Client: What is the target, and where does the binder sit?

Consultant: It is a PilZ domain-containing protein from Sphingobium. The binder, a nanobody, covers a hydrophobic patch across its strands and an adjoining loop, with charged residues at the rim. Every structure and every verdict on binding here comes from computation, with nothing measured.

Client: Here are the sequences, each numbered consecutively, without antibody numbering.

Target: MSYNEGDSPRSGGRDSMFLLAILRDVQGKELGKAIVRNLSATGMLAEGSFDLKRGDIVRFALGQAGELSGEVMRVEEGRCGIQFHREIDPAAARRRIGSRAPSAASPQTLKK

Starting nanobody: QVQLVESGGGLVQAGGSLRLSCAASGYTSSIDLMGWFRQAPGKEREGVAAMITDTGTTLYADSVKGRFTISRDKGKNTVYLQMDSLKPEDTATYYCAALALDEGENQIYQWGQGTQVTVSS

Modelled complex:
Amino acid sequence: MSYNEGDSPRSGGRDSMFLLAILRDVQGKELGKAIVRNLSATGMLAEGSFDLKRGDIVRFALGQAGELSGEVMRVEEGRCGIQFHREIDPAAARRRIGSRAPSAASPQTLKK
Amino acid sequence: QVQLVESGGGLVQAGGSLRLSCAASGYTSSIDLMGWFRQAPGKEREGVAAMITDTGTTLYADSVKGRFTISRDKGKNTVYLQMDSLKPEDTATYYCAALALDEGENQIYQWGQGTQVTVSS
């Protein structure tokens, strides 16, 4: 993925970094962690095992897109499709993925 | 903190197979997802396969689905990437990664040093 300021993502078919989201019910109870894919302005696929059914409302946070809610539109084994209650910019959801360059073990124990 | 050590890379002819291993040590109970990324020269790093630690849920990039399989040792913090039907375009440095969500739900990646996979035609 390019990290240029002008990055204009097409989020539907390409996932260069995995996103993880905590799904919560409307009371704020944590339902579990999901791998987010097929992220678009209007929805996402949530990969994971959840006790969810079509019509359930879930809440979650996606990077700089902030806190969101959505409706479960379909449930399949190991995943569900979620339609967001508002449109988002998918680039904002990906912009603040924390990451560090690969590194050797810290040399802090190498002092004299 | 978590340390990740990859192994199993090498040179293989197209159509062949390789199995990568990634051993995790340190604060491994905080890991929410383990996975494999790859980076070819001049390209951006891309996700290949991932597994959610507590449920075993897997995810694959479309380009490797059906050819690559992520798995793990039960009771050990080692994940594997079985790579079958390898193609020249699979040539890359493969990185093991561990992902954790912190208190603020920030996505924190820890990376291995990488292992080279080269697929010759």

What holds them together at the outset?

Consultant: Binder L33, A50, I52, L59, L99 and L101 cover target F18, L20, I22 and I35. Binder D32 and E105 form salt bridges with target K33 and R24, respectively. This design is the first running best.

Client: What do L99->I and I108->N, both in CDR3, do?

Consultant: Predicted affinity is essentially unchanged. Binder residue 99 trades target L20 for F18, while N108 hydrogen-bonds to target R96 where isoleucine only grazed G98. The starting design stays.

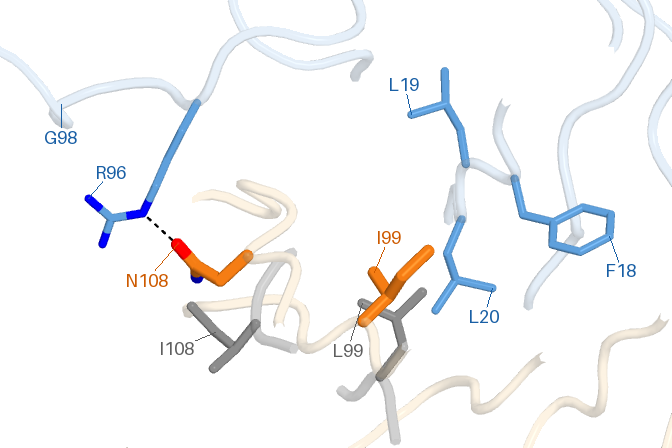
L99->I and I108->N near target F18, L20 and R96, with old side chains gray, new ones orange and target residues blue. Only one of the repeated predictions is pictured each time, with dashes for its possible hydrogen bonds; only those that persist from model to model count as bonds in the text.

Client: And D32->I in CDR1 with L101->H in CDR3?

Consultant: That is a predicted loss. I32 still touches target L20 and K33 but cannot form the salt bridge, and the more polar H101 leaves target L20 and I22. The binder moves, also breaking the bridge to target R24. Either substitution could be responsible.

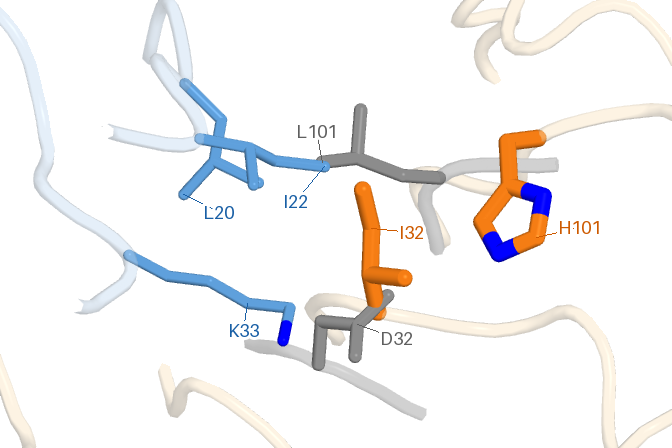
D32->I and L101->H beside target L20, I22 and K33.

Client: How about E105->F and Q107->N in CDR3?

Consultant: The calculation has no real preference. In a shifted pose, F105 rests against target A61, giving up the R24 salt bridge. The shorter N107 keeps glutamine's hydrogen bond to the target L20 backbone.

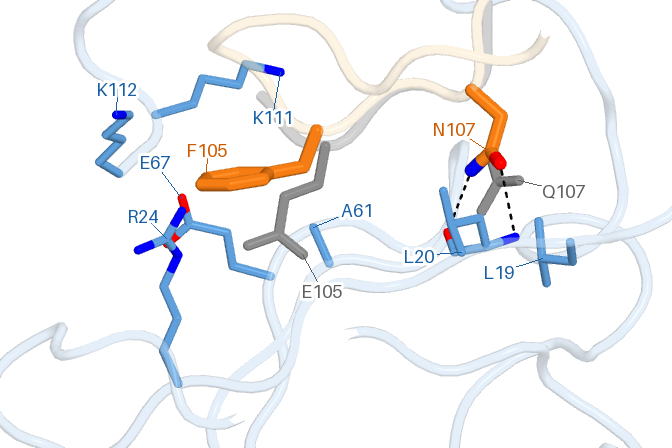
E105->F and Q107->N near target L20, R24 and A61, with the old binder overlaid on the new pose.

Client: What about N106->W and Y109->S, also in CDR3?

Consultant: They bring a large predicted loss. Y109 lay against target M17 and I97 and hydrogen-bonded to the F18 backbone, while N106 only brushed target R96. The variant cannot be placed reliably, so its contacts offer no explanation.

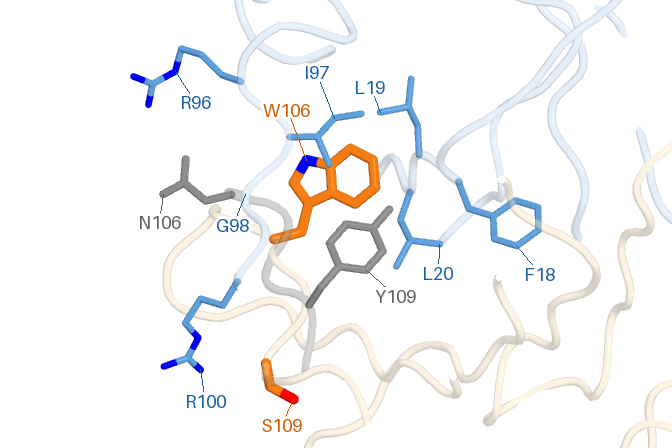
N106->W and Y109->S on the earlier design's pose, near target F18, R96 and I97.

Client: Suppose we make D32->W and L101->W.

Consultant: Predicted affinity decreases sharply, and no dependable binding arrangement emerges. Tryptophan cannot replace the salt bridge to target K33, and may be too bulky where leucine met target L20 and I22.

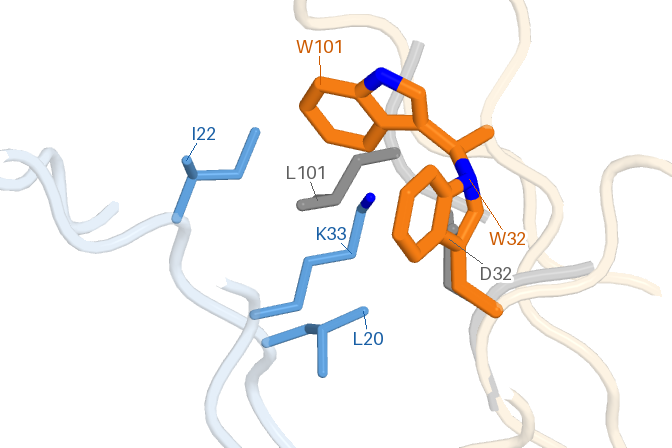
D32->W and L101->W on the earlier design's pose, beside target L20, I22 and K33.

Client: And E105->G with Q107->N?

Consultant: The prediction stays level. The binder repositions, G105 makes a backbone hydrogen bond with target G63, and N107 holds target L19 and L20. The lost R24 salt bridge again seems replaceable. The starting design remains the running best.

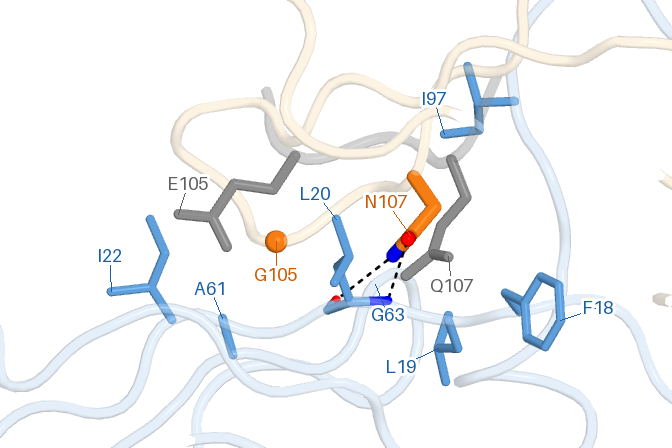
E105->G and Q107->N near target L19, L20 and G63.

Client: What happens with I31->F in CDR1 and G104->D in CDR3?

Consultant: Predicted affinity increases, and this becomes the running best. Neither position touches the target consistently, before or after, so direct contacts do not explain it. The binder resettles, bringing L33 and A97 onto target F18 while losing a backbone hydrogen bond to target S16. Altered loop shape is one possible cause.

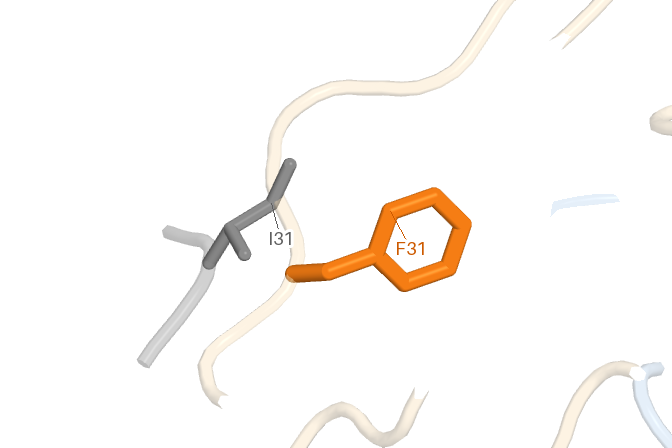
I31->F, with no target residue close enough to draw.

Client: From there, L59->F in CDR2 and A97->S in CDR3?

Consultant: There is no appreciable predicted change. F59 keeps target I35 and E47 but drops M17 and R37, and S97 leaves target F18. Binder F37 and Y109 pick up target M17, perhaps compensating. Neither substitution is kept.

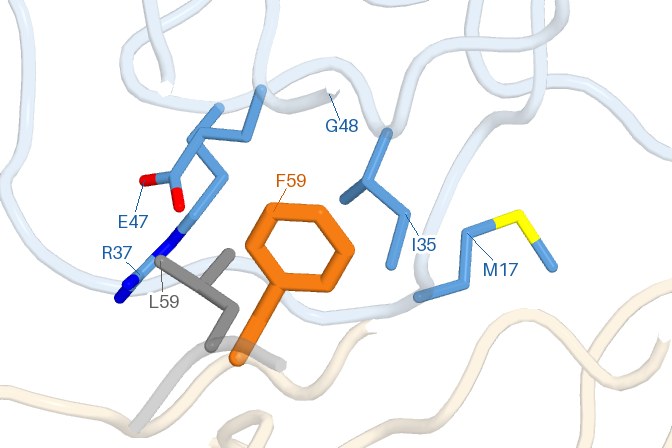
L59->F near target M17, I35, R37 and E47.

Client: Next, I52->L in CDR2 with E105->D?

Consultant: The calculation rates it about even, so the running best stands. I52 spanned target L20, K33, A34 and I35, whereas leucine reaches only I35. D105 scarcely reaches target I22 and R24. New contacts from binder A50 to target M17 and binder L99 to target F18 may offset this.

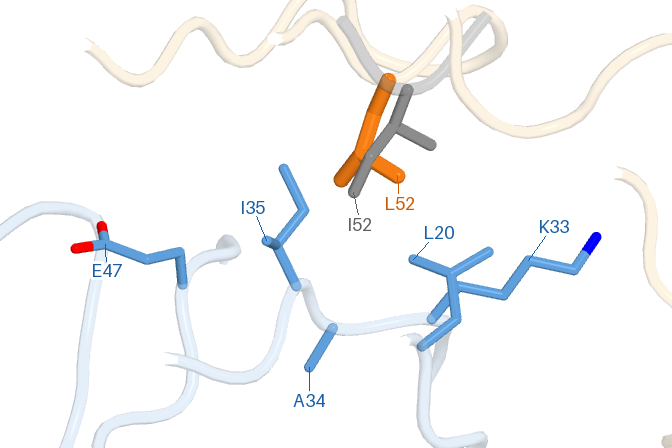
I52->L beside target L20, K33, A34 and I35.

Client: And D54->L in CDR2 with A97->L?

Consultant: That pair is disfavored by the calculation. L54 lies along target K33, A34 and I35 but forfeits aspartate's salt bridge with K33. L97, though larger than alanine, only skims target F18. The binder shifts, pulling L59 off target M17 and I35, so added hydrophobic bulk here displaces existing contacts.

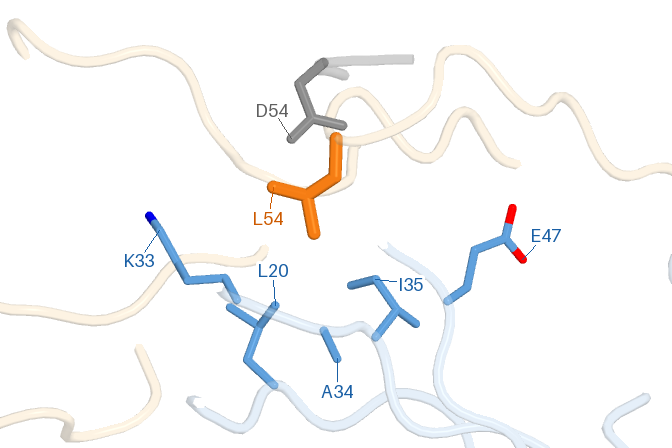
D54->L near target K33, A34 and I35, with the old binder overlaid on the new pose.

Client: What about E105->D together with Q107->N?

Consultant: This is a predicted gain, and both substitutions carry forward. In an adjusted pose, D105 retains target I22 and the R24 salt bridge, while N107 keeps the hydrogen bond to the target L20 backbone and adds L19. Shorter side chains with the same chemistry may seat CDR3 more snugly. Each appeared in level variants earlier, so neither earns the credit alone.

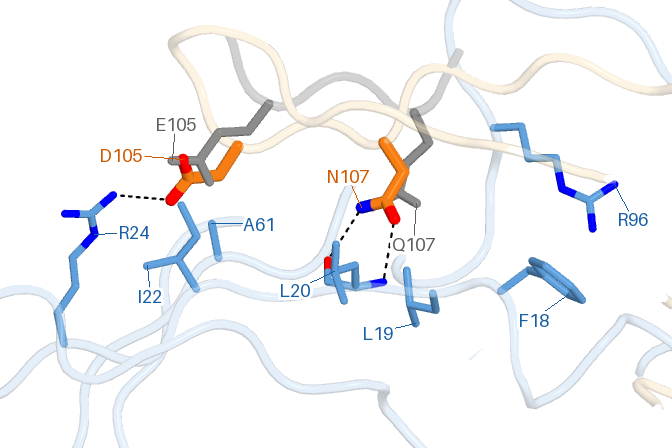
E105->D and Q107->N near target L19, L20, I22 and R24.

Client: On that design, D32->W with D105->V?

Consultant: The predicted loss is large. W32 touches target L20 and K33, and V105 touches target I22, but both salt bridges vanish. As the binder moves, D54 also loses its bridge to target K33. Since neutral residues at 105 were tolerated earlier, I suspect the disruption around K33 more.

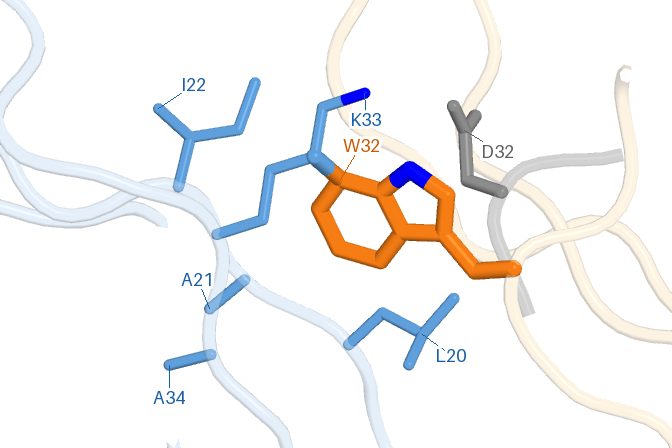
D32->W beside target L20, I22 and K33.

Client: How do L99->Y and I108->G fare?

Consultant: They are strongly disfavored by the calculation. Y99 hydrogen-bonds to target R96 and keeps L20 but abandons F18, and G108 loses a faint touch on target I97. Binder D105 comes away from target I22 and R24. The larger ring may push CDR3 out of position, or glycine may loosen it.

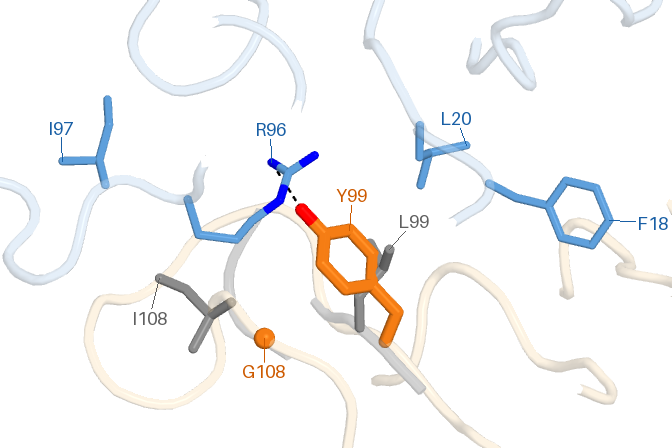
L99->Y and I108->G near target F18, L20, R96 and I97.

Client: And T55->S in CDR2 with Y109->R?

Consultant: The calculation favors this variant, making it the running best. Residue 55 has no lasting target contact either way. R109 keeps the hydrogen bond to the target F18 backbone but loses tyrosine's packing against F18 and R96. With the binder reseated, N106 and I108 meet target R96, and N106 hydrogen-bonds to the target I97 backbone. Removing the ring may make room for them, though neither substitution is isolated.

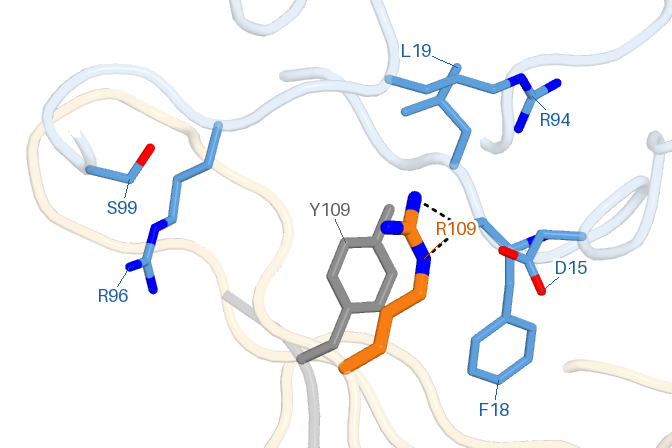
Y109->R near target D15, F18 and R96.

Client: What of M34->I in CDR1 with I52->L?

Consultant: Predicted affinity falls steeply. Residue 34 loses a marginal contact with target F18, L52 again holds only target I35, and the displaced binder loses the bridge from D54 to target K33. L52 was tolerated in an earlier design, so M34->I or the changed context may be responsible.

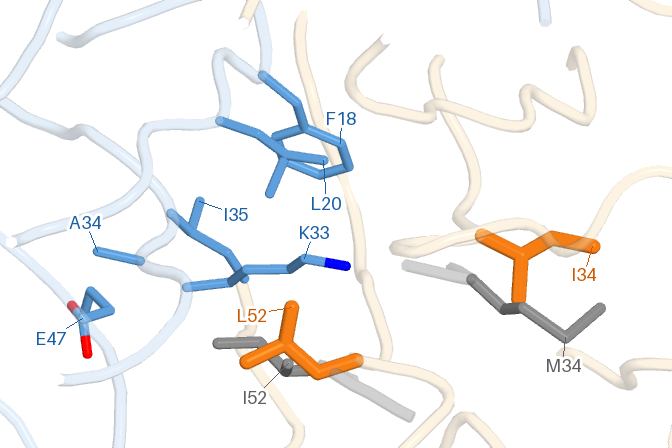
M34->I and I52->L near target F18, L20, K33 and I35.

Client: And L33->F in CDR1 with D54->Y?

Consultant: A large predicted loss results. F33 keeps target L20 and I35 but misses F18, while Y54 gives up the target K33 salt bridge without finding another partner. Binder I52 slips off target L20 and K33. Both hydrophobic fit and charge pairing appear to suffer.

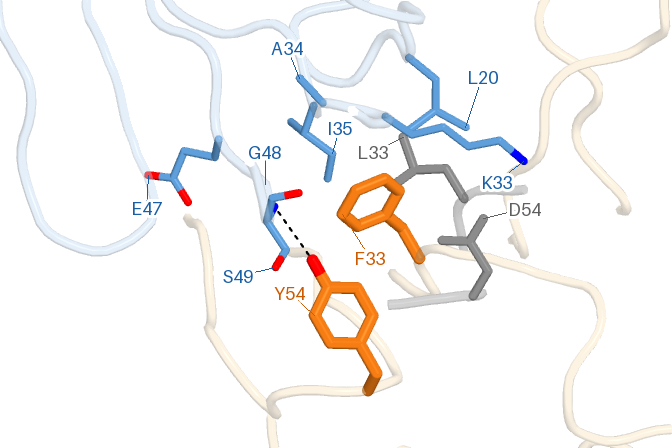
L33->F and D54->Y near target L20, K33 and I35.

Client: What about L99->W with D104->M?

Consultant: The calculation disfavors this heavily and finds no trustworthy pose. D104 had no stable target contact, whereas L99 sat against target F18 and L20. Crowding by tryptophan is plausible, but residue 104 could matter indirectly.

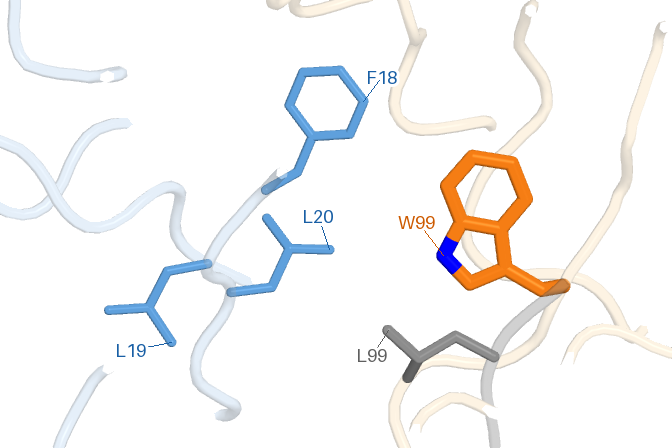
L99->W beside target F18, L19 and L20.

Client: And D105->Y with R109->Y?

Consultant: Predicted affinity decreases. Y105 keeps target I22, by now aspartate's only partner, and hydrogen-bonds to R24. Y109 regains packing on target F18 and R96 and adds backbone hydrogen bonds with I97 and S99. But the binder shifts, N106 and I108 lose target R96, and N106 loses its bond to target I97. That fits the idea that tyrosine at 109 competes with these neighbors.

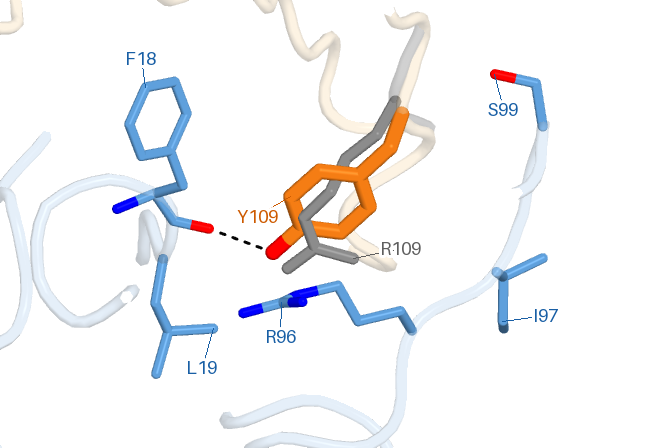
R109->Y near target F18, R96, I97 and S99, with the old binder overlaid on the new pose.

Client: What do L99->A and N106->W give?

Consultant: They give a large predicted loss, with no credible placement. Alanine is probably too short to cover target F18 and L20, and tryptophan may not fit where N106 met target R96 and I97. Their shares cannot be separated.

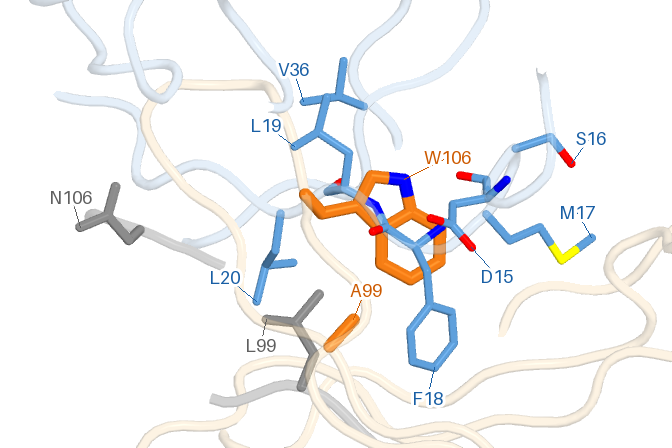
L99->A and N106->W on the earlier design's pose, near target M17, F18 and L20.

Client: Which design is best overall?

Consultant: The one carrying I31->F, T55->S, G104->D, E105->D, Q107->N and Y109->R. Its predicted binding is far better than the start's, and its interface is modelled with confidence.

Final nanobody: QVQLVESGGGLVQAGGSLRLSCAASGYTSSFDLMGWFRQAPGKEREGVAAMITDSGTTLYADSVKGRFTISRDKGKNTVYLQMDSLKPEDTATYYCAALALDEDDNNIRQWGQGTQVTVSS

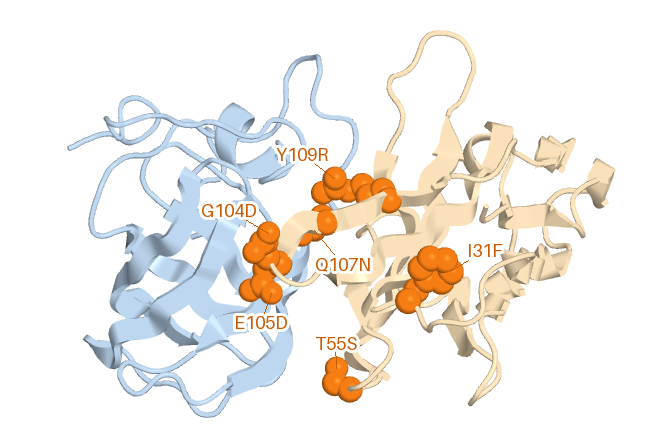
The final complex, with the target pale blue, the binder pale orange and side chains that differ from the start as orange spheres.

Client: So what does this target want from a binder?

Consultant: The predictions favor medium-sized aliphatic side chains at binder 33, 52, 99 and 101, covering target F18, L20, I22 and I35, supported by small A50 and A97 and by L59. They favor aspartates at binder 32 and 54 facing target K33, since every variant replacing either is a predicted loss.

In CDR3, they favor polar residues that hydrogen-bond to the target backbone: binder N106 to I97, N107 to L20 and R109 to F18. Binder 105 is more permissive, and its salt bridge to target R24 is absent from the final model.

They disfavor variants with aromatic rings at binder 32, 33, 54, 99, 101 or 106, or with alanine at 99. Because substitutions always come in pairs, these preferences are inferences, but the predictions consistently argue against buying new contacts at the cost of the fit around target F18, L20 and K33.